# Editing a minibinder against a C39 family peptidase

The target is a C39 family peptidase from Lactobacillales: QIVPKSYSAPGSTSNPFMKGYVLLNAPYINQNEAGAPMGCEAASLLQALRVRGKATNYSLRNFLREMPISPTGDPNKGFGGTPYAVTPGVYQSIYPEPLANWGKRYANVENISGSSSASLQNHLQLGNPIVVYVTLDFQTPVYNRYFFGVAIDNAHIMTLDGYNFSTQQYHVSDPVRGKYWVNATTFERSYNVKKFAVAVK

The starting design is an 82-residue minibinder: MPRRRLSRADAERLERLMREVESLYSRYRESRASGDGRDDDEIEDELASAGSELASIARRFRWAWMPFKGFGFARRLLILRS

Predicted starting complex, target first:
């Protein structure tokens, strides 16, 4: 029996004859079942931590109790509002730097924002799942201006845990829709808007 | 389409839930700021319950309900109230 294998490559430009894929198998943690419709960052971080065998004794609800809350609603300082319900007038997100700083309580976690898609693939090959900031259903971003800057109203966050070089597809564990493969062009168009990403090493 | 409008009862319930969330959120922030976590579990459970009920209302009208992180959600709530 032939089982497809991932292998470590230096992260150089892809060779079109390279055969294989990487799949880290991040679990699916449904944020809505936890009563946290705004909790996709935390759910995605928890999914990624579990790939590395960390935070395995946390439910999403217990994990959310430890998430830093922004004192002003600025997502650069912590989570805006509450993850459990819509908070009118608040941008309900936690951005990569405070997310990574929180994640460091549990594992080796790094803010890798600004990374190219090739760099994301290299992280995956090293066994590092990635919390990625994309848009709902990978749709065109809806921009709005807030006191802290321009933000994407239809942002969505999920765990990137795989790439197939033959099909040019990414694998994600989406805390709303579950696990699936998505074409690289679709994923990258959405990710490349902000290039917000946090790796769990 | 008439089937896409909220009933008066649902609109009133939605408004009550939104006010309840605002009140609970104020309590949540005060509790987190004081460093006294005694009430955190209760406040979080009440917030999650209210949030689940809001999602249930939207689902009953078979809308593609996905709460946005930002301003887009506020516009959807305004549509629901009309």
């Amino acid at each position: 029996q032939i089982v497809p294998k991932s292998y470590s490559a230096p992260g150089s430009t892809s060779n079109p004859f390279m055969k294989g894929y990487v799949l880290l198998n991040a679990p699916y943690i449904n944020q809505n079942e936890a009563g946290a419709p705004m909790g996709c960052e935390a759910a995605s971080l928890l999914q990624a931590l579990r790939v590395r065998g960390k935070a395995t004794n946390y439910s999403l609800r217990n994990f959310l109790r430890e998430m830093p809350i922004s004192p002003t609603g600025d997502p650069n300082k912590g989570f805006g509002g509450t993850p459990y319900a819509v908070t009118p007038g608040v941008y309900q997100s936690i951005y990569p730097e405070p997310l990574a700083n929180w994640g460091k309580r549990y594992a080796n976690v790094e803010n890798i924002s600004g990374s190219s898609s090739a760099s994301l693939q290299n992280h995956l090959q090293l066994g590092n799942p990635i919390v990625v900031y994309v848009t709902l259903d990978f749709q065109t971003p809806v921009y709005n201006r807030y006191f802290f800057g321009v933000a994407i109203d239809n942002a969505h966050i999920m765990t990137l845990d795989g790439y197939n070089f033959s099909t040019q597809q990414y694998h994600v564990s989406d805390p709303v829709r579950g696990k699936y493969w998505v074409n690289a062009t679709t994923f990258e168009r959405s990710y490349n808007v902000k290039k917000f990403a946090v790796a769990v090493k | 389409m008439p089937r896409r409008r909220l009933s008066r009862a649902d609109a009133e319930r939605l408004e009550r839930l939104m006010r309840e969330v605002e009140s609970l959120y104020s309590r949540y922030r005060e509790s987190r700021a004081s460093g006294d976590g005694r009430d955190d579990d209760e406040i979080e459970d009440e917030l999650a319950s209210a949030g689940s009920e809001l999602a249930s209302i939207a689902r009953r009208f078979r809308w593609a309900w996905m709460p946005f992180k930002g301003f887009g959600f506020a516009r959807r709530l305004l549509i629901l109230r009309s």

The binder's first two helices lie across a target loop that includes Thr82, Tyr84 and Ala85, with acidic side chains on helix 2 meeting the target's Arg61 and Arg65. A binder loop reaches further along the surface, where its Lys69 forms a salt bridge with target Glu41.

All the structures and binding outcomes here are computer predictions, not measurements.

## Round 1: alanine 48 to isoleucine

How does alanine 48 to isoleucine affect binding?

Result: Predicted binding improves greatly, making this the best design so far.

On helix 2, Ile48 rests against the target's Gly35 and Tyr84, as alanine did. Its larger hydrophobic side chain probably fills that space better. Elsewhere, binder Tyr28 gains contact with target Pro83 and Tyr84, and binder Arg32 adds a hydrogen bond to the backbone of target Arg65.

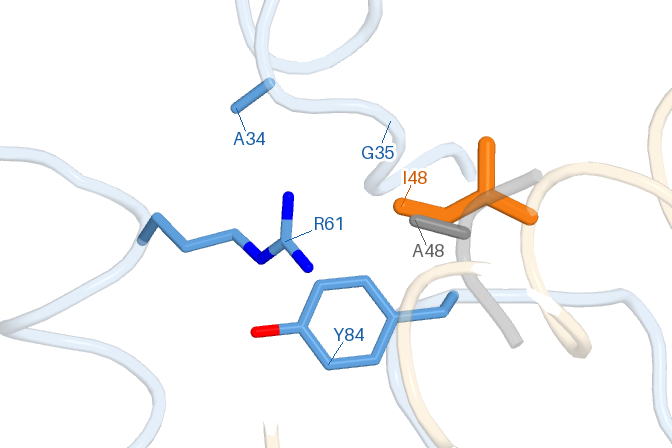
Alanine 48 (gray) to isoleucine (orange), with target Ala34, Gly35, Arg61 and Tyr84 in blue. Throughout, dashed lines are the polar contacts of just the one model drawn; the discussion ignores those that don't recur across predictions.

## Round 2: glutamate 22 to threonine, phenylalanine 71 to leucine

Does this pair improve binding, or is it a liability?

Result: Neither; it is predicted to be about neutral, and is not kept.

Glu22 on helix 1 only grazes target Pro88, so threonine gives up little. In the binder's loop, Leu71 stops packing against target Tyr146 but keeps its backbone hydrogen bond to that residue. The aromatic ring seems dispensable.

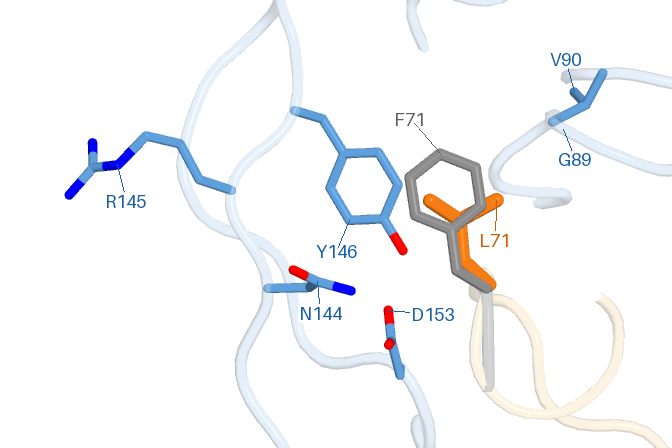
Phenylalanine 71 to leucine, near target Gly89 and Tyr146.

## Round 3: tyrosine 28 to tryptophan

Does tyrosine 28 to tryptophan weaken binding?

Result: No, modelled binding looks unaffected. Tyrosine stays.

From helix 1, either ring covers the target's Ile69, Thr82, Pro83 and Tyr84, while some contacts elsewhere come and go. This patch apparently accepts a larger aromatic without rewarding it.

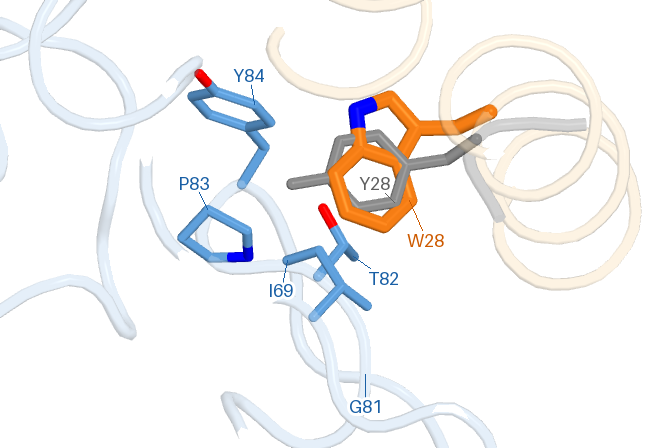
Tyrosine 28 to tryptophan, with target Ile69, Thr82, Pro83 and Tyr84.

## Round 4: glutamate 44 to histidine, phenylalanine 71 to serine

In which direction do these edits push binding?

Result: Steeply downward, in the prediction. Both are dropped.

Glu44 on helix 2 forms salt bridges with target Arg61 and Arg65, which histidine, lacking a negative charge, cannot replace. That is a plausible cause, but serine also removes the binder's Phe71 ring. The variant cannot be placed reliably on the target, so its contacts cannot settle the matter.

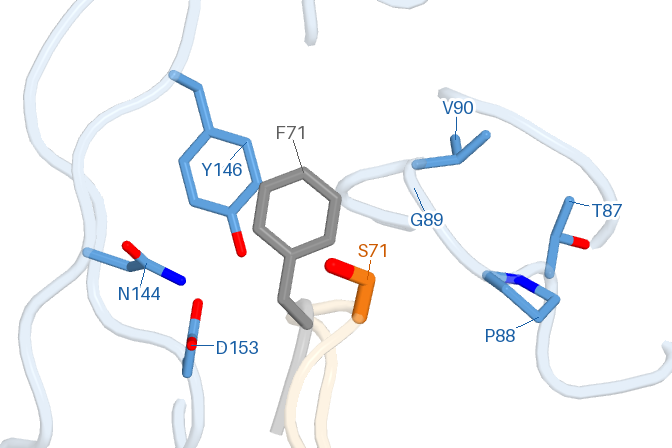
Phenylalanine 71 to serine, with target Gly89, Val90 and Tyr146.

## Round 5: phenylalanine 73 to leucine

What's the call on phenylalanine 73 to leucine: keep, cut or indifferent?

Result: Indifferent; computed binding is flat, and phenylalanine remains.

This helix 3 position leans on target Val86 before and after the edit. A smaller hydrophobic side chain seems to serve equally well.

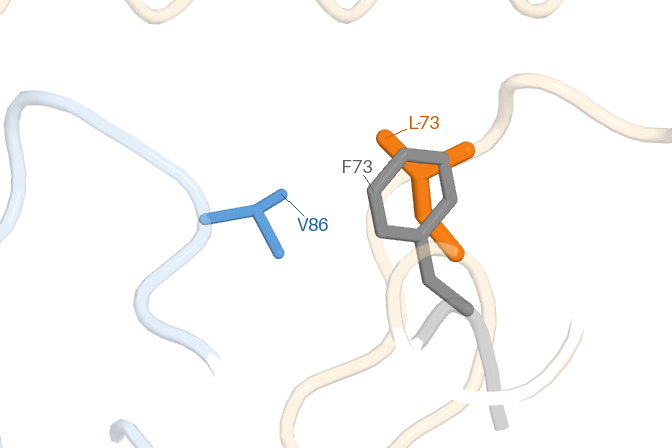
Phenylalanine 73 to leucine, beside target Val86.

## Round 6: glutamate 22 to arginine, phenylalanine 71 to glutamate

Is this variant better, worse or the same as the best design so far?

Result: About the same in predicted binding, so it is set aside.

Binder Arg22 brushes target Pro88 just as glutamate did. Binder Glu71 loses the packing against target Gly89 and Tyr146, yet keeps the backbone hydrogen bond to Tyr146, an interaction that needs no particular side chain.

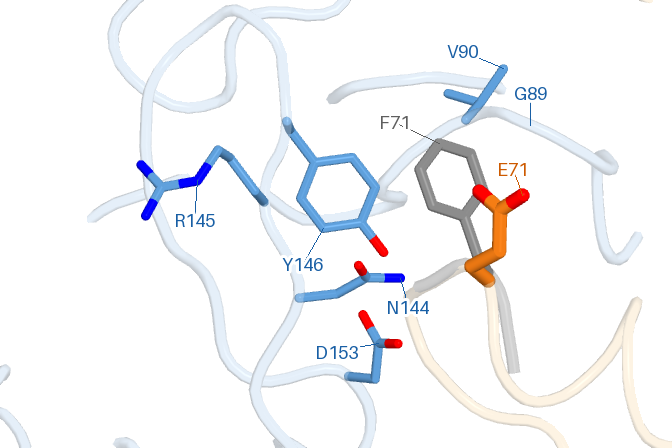
Phenylalanine 71 to glutamate, near target Gly89 and Tyr146.

## Round 7: arginine 32 to tyrosine, proline 67 to valine

What is the binding outcome of this pair?

Result: Predicted binding is impaired, and neither edit is kept.

Arg32 on helix 1 hydrogen-bonds to the target backbone at Arg65 and Met67. Tyrosine bonds to the backbone of target Ile69 instead. In the binder's loop, Val67 loses proline's contact with target Met38, and Phe71 loses its hydrogen bond to target Tyr146. Proline's rigidity may help shape that loop, but either edit could be responsible.

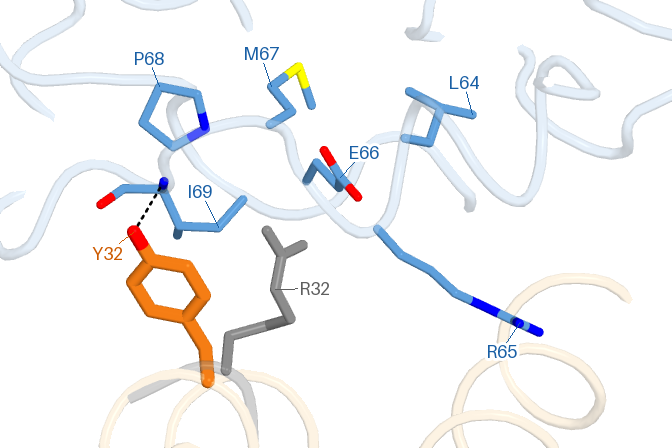
Arginine 32 to tyrosine, with target Arg65, Met67, Pro68 and Ile69.

## Round 8: tyrosine 28 to serine, phenylalanine 73 to glutamine

Do these edits help binding, or are they a liability?

Result: They are a large predicted liability, and are discarded.

Binder Ser28 no longer reaches the target's Ile69, Thr82, Pro83 and Tyr84, and binder Gln73 lets go of target Val86. New contacts elsewhere do not compensate. Since tryptophan is tolerated at 28, losing a broad ring there is a likely cause, though this pair does not isolate it.

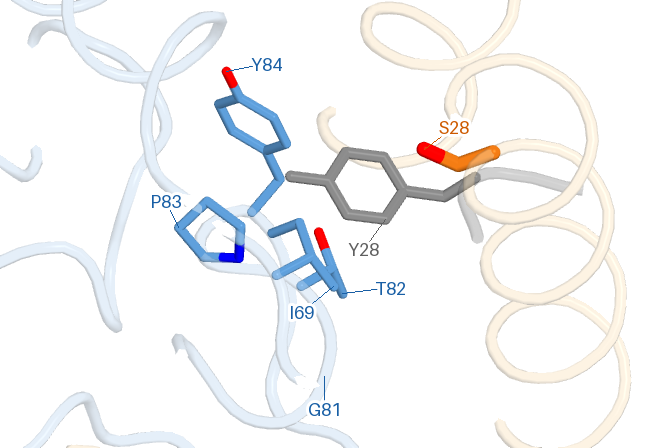
Tyrosine 28 to serine, with target Ile69, Thr82, Pro83 and Tyr84.

## Round 9: tyrosine 25 to isoleucine

Does tyrosine 25 to isoleucine weaken binding?

Result: Yes, modelled binding falls sharply. Tyrosine is retained.

Tyr25 on helix 1 lies against target Gly81, Thr82 and Thr87 and hydrogen-bonds to the Gly81 backbone. With isoleucine, no dependable bound arrangement emerges. A short, branched side chain probably cannot span this loop as the flat ring does.

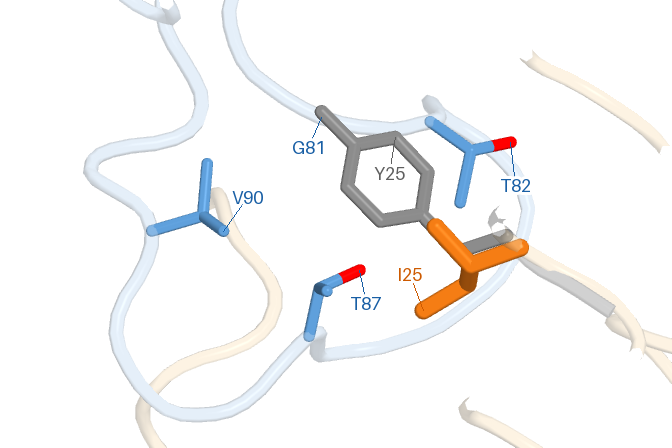
Tyrosine 25 to isoleucine, laid onto the earlier design's pose beside target Gly81, Thr82 and Thr87.

## Round 10: arginine 29 to tyrosine, leucine 47 to glutamate

Which way does this pair move binding?

Result: Far downward, by prediction. Neither edit carries forward.

On helix 1, Tyr29 trades arginine's hydrogen bond to the target's Pro71 backbone for packing against Ile69 and Pro71. On helix 2, Glu47 still touches target Thr82 and even hydrogen-bonds to it. Partly burying a charge may cost more than that bond returns, although the edit at 29 could also contribute.

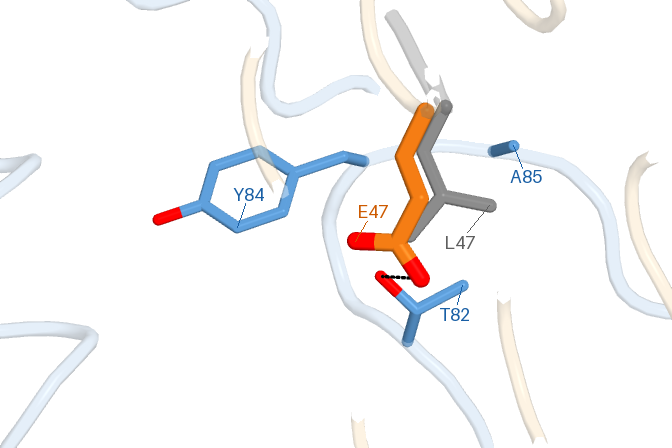
Leucine 47 to glutamate, with target Thr82, Tyr84 and Ala85.

## Round 11: glycine 51 to arginine

Keep, cut or indifferent: where does glycine 51 to arginine land?

Result: Cut; expected binding is much worse.

Gly51 on helix 2 makes only glancing contact with target Ala85. The arginine variant has no trustworthy position on the target, perhaps because so long a charged side chain cannot fit between the binder's helix and the target's loop.

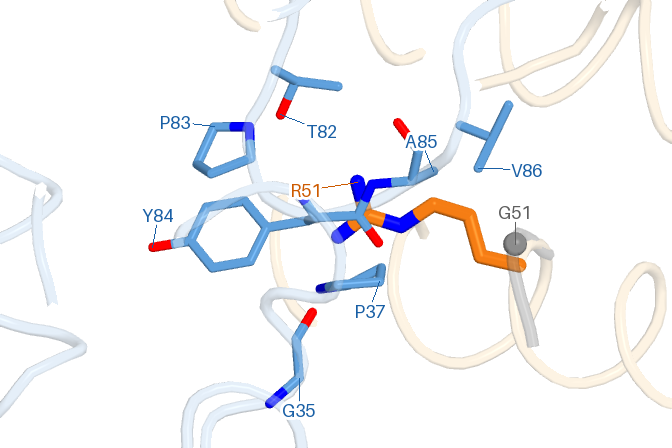
Glycine 51 to arginine, overlaid on the earlier design's pose near target Tyr84, Ala85 and Val86.

## Round 12: methionine 66 to alanine, phenylalanine 73 to serine

Does this variant bind better, worse or the same as the best design so far?

Result: About the same, as computed. The edits are not adopted.

Ala66 in the binder's loop loses contact with target Leu136, and binder Ser73 with target Val86. Binder Phe71 also releases target Gly89 and Tyr146, hydrogen bond included. These contacts apparently contribute little.

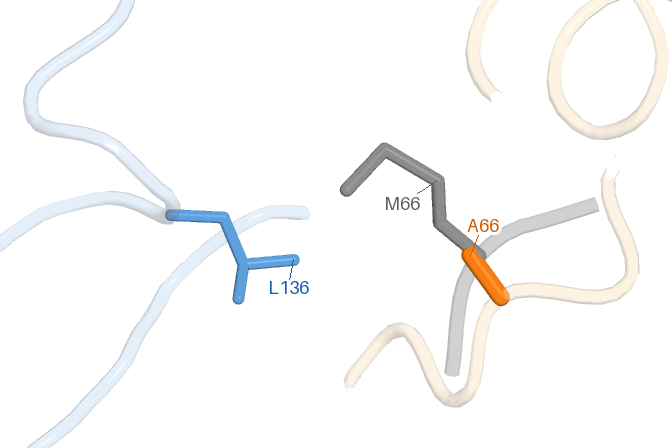
Methionine 66 to alanine, beside target Leu136.

## Round 13: leucine 47 to tryptophan

How does binding fare with leucine 47 to tryptophan?

Result: Predicted binding is severely impaired, so leucine stays.

Binder Leu47 sits against target Thr82, and with tryptophan the bound arrangement becomes uncertain. Hydrophobicity alone is evidently not enough here: the bulky double ring may simply lack room.

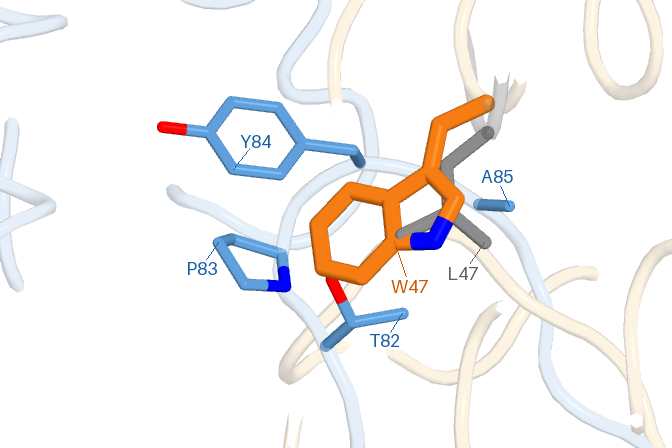
Leucine 47 to tryptophan, laid onto the earlier design's pose with target Thr82, Tyr84 and Ala85.

## Round 14: aspartate 45 to arginine

Is aspartate 45 to arginine an improvement or a liability?

Result: Neither; modelled binding holds about level, and aspartate remains.

Asp45 on helix 2 forms a salt bridge with target Arg61, while arginine finds no lasting partner. The bridge may be expendable because binder Glu44 already pairs with Arg61.

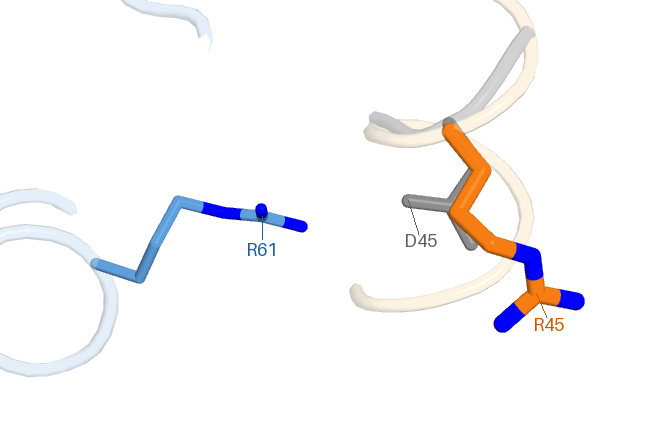
Aspartate 45 to arginine, beside target Arg61.

## Round 15: arginine 32 to glycine, leucine 47 to arginine

Do these edits weaken binding?

Result: Yes, greatly, according to the prediction. Both are dropped.

Glycine removes the side chain that bonds to the target backbone at Arg65 and Met67, and may loosen helix 1. Arginine puts length and charge where leucine meets target Thr82. Either could hurt, and there is no reliable model of this complex to inspect.

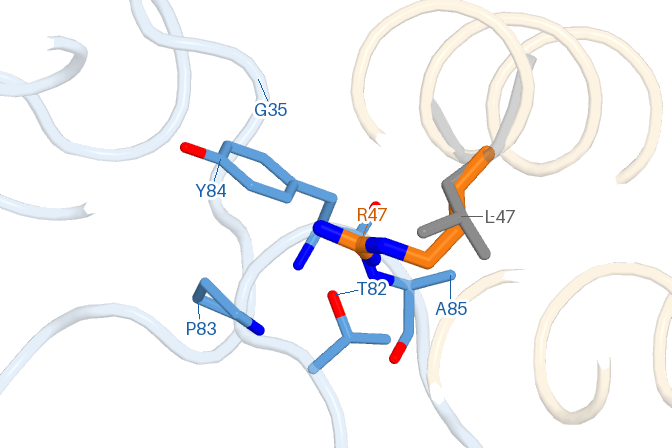
Leucine 47 to arginine, overlaid on the earlier design's pose with target Thr82, Tyr84 and Ala85.

## Round 16: valine 21 to isoleucine, glycine 51 to asparagine

In which direction does this pair push binding?

Result: Upward, in the prediction. Both edits join Ile48 in the best design so far.

Binder Asn51 settles against target Ala85 and hydrogen-bonds to the Val86 backbone, while Ile21 on helix 1 still only skims the target. Binder Leu47 gains contact with target Ala85, and binder Tyr25 loses its hydrogen bond to target Gly81. A compact, neutral amide may fit where arginine does not. The contacts point toward Asn51, but neither edit is tested alone.

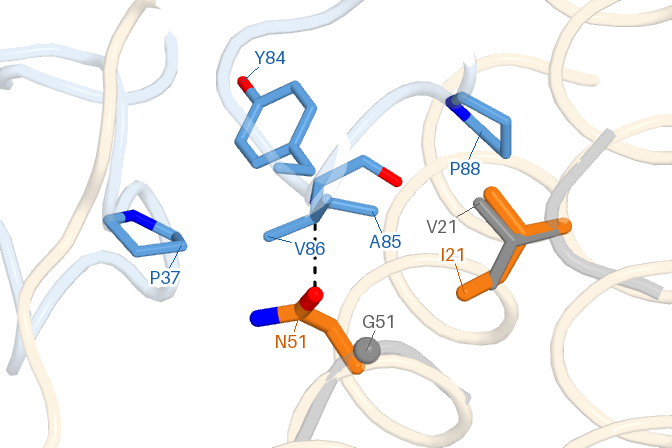
Glycine 51 to asparagine and valine 21 to isoleucine, with target Ala85, Val86 and Pro88.

## The final design

The best design overall combines alanine 48 to isoleucine, valine 21 to isoleucine and glycine 51 to asparagine. It is predicted to bind far better than the start.

Its sequence is: MPRRRLSRADAERLERLMREIESLYSRYRESRASGDGRDDDEIEDELISANSELASIARRFRWAWMPFKGFGFARRLLILRS

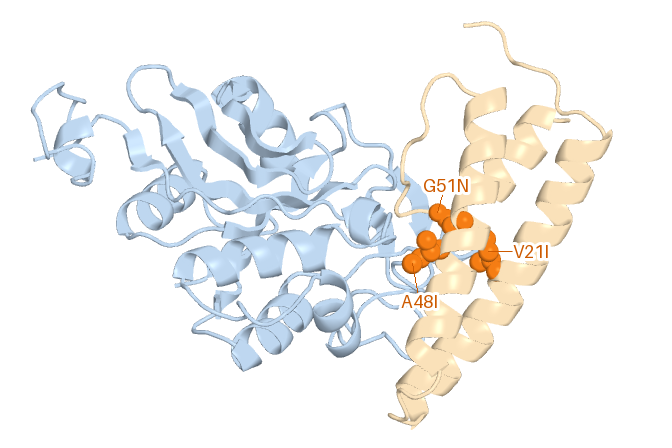
The final complex, with the target pale blue, the binder pale orange and the side chains that differ from the start as orange spheres.

## What this target wants

The predictions favor a close fit along the target loop from Gly81 to Thr87. On the binder, that means tyrosine at 25, a broad aromatic at 28, leucine at 47 and isoleucine rather than alanine at 48. Tyr25's ring probably matters more than its hydrogen bond, which the final design lacks. Asparagine at 51, reaching the target backbone, is favored together with isoleucine at 21.

Around that core, the predictions support keeping binder Glu44 opposite target Arg61 and Arg65, and binder Arg32 against the target backbone, though both are changed only in paired edits. Binder Lys69 is well connected but untested. Binder positions 22, 45, 66, 71 and 73 each accept at least some substitutions with little predicted effect.

The changes to avoid, on these predictions, are removing the ring at 25 and crowding the interface with tryptophan at 47 or arginine at 51. Paired edits also warn against a small side chain at 28 and a charge of either sign at 47.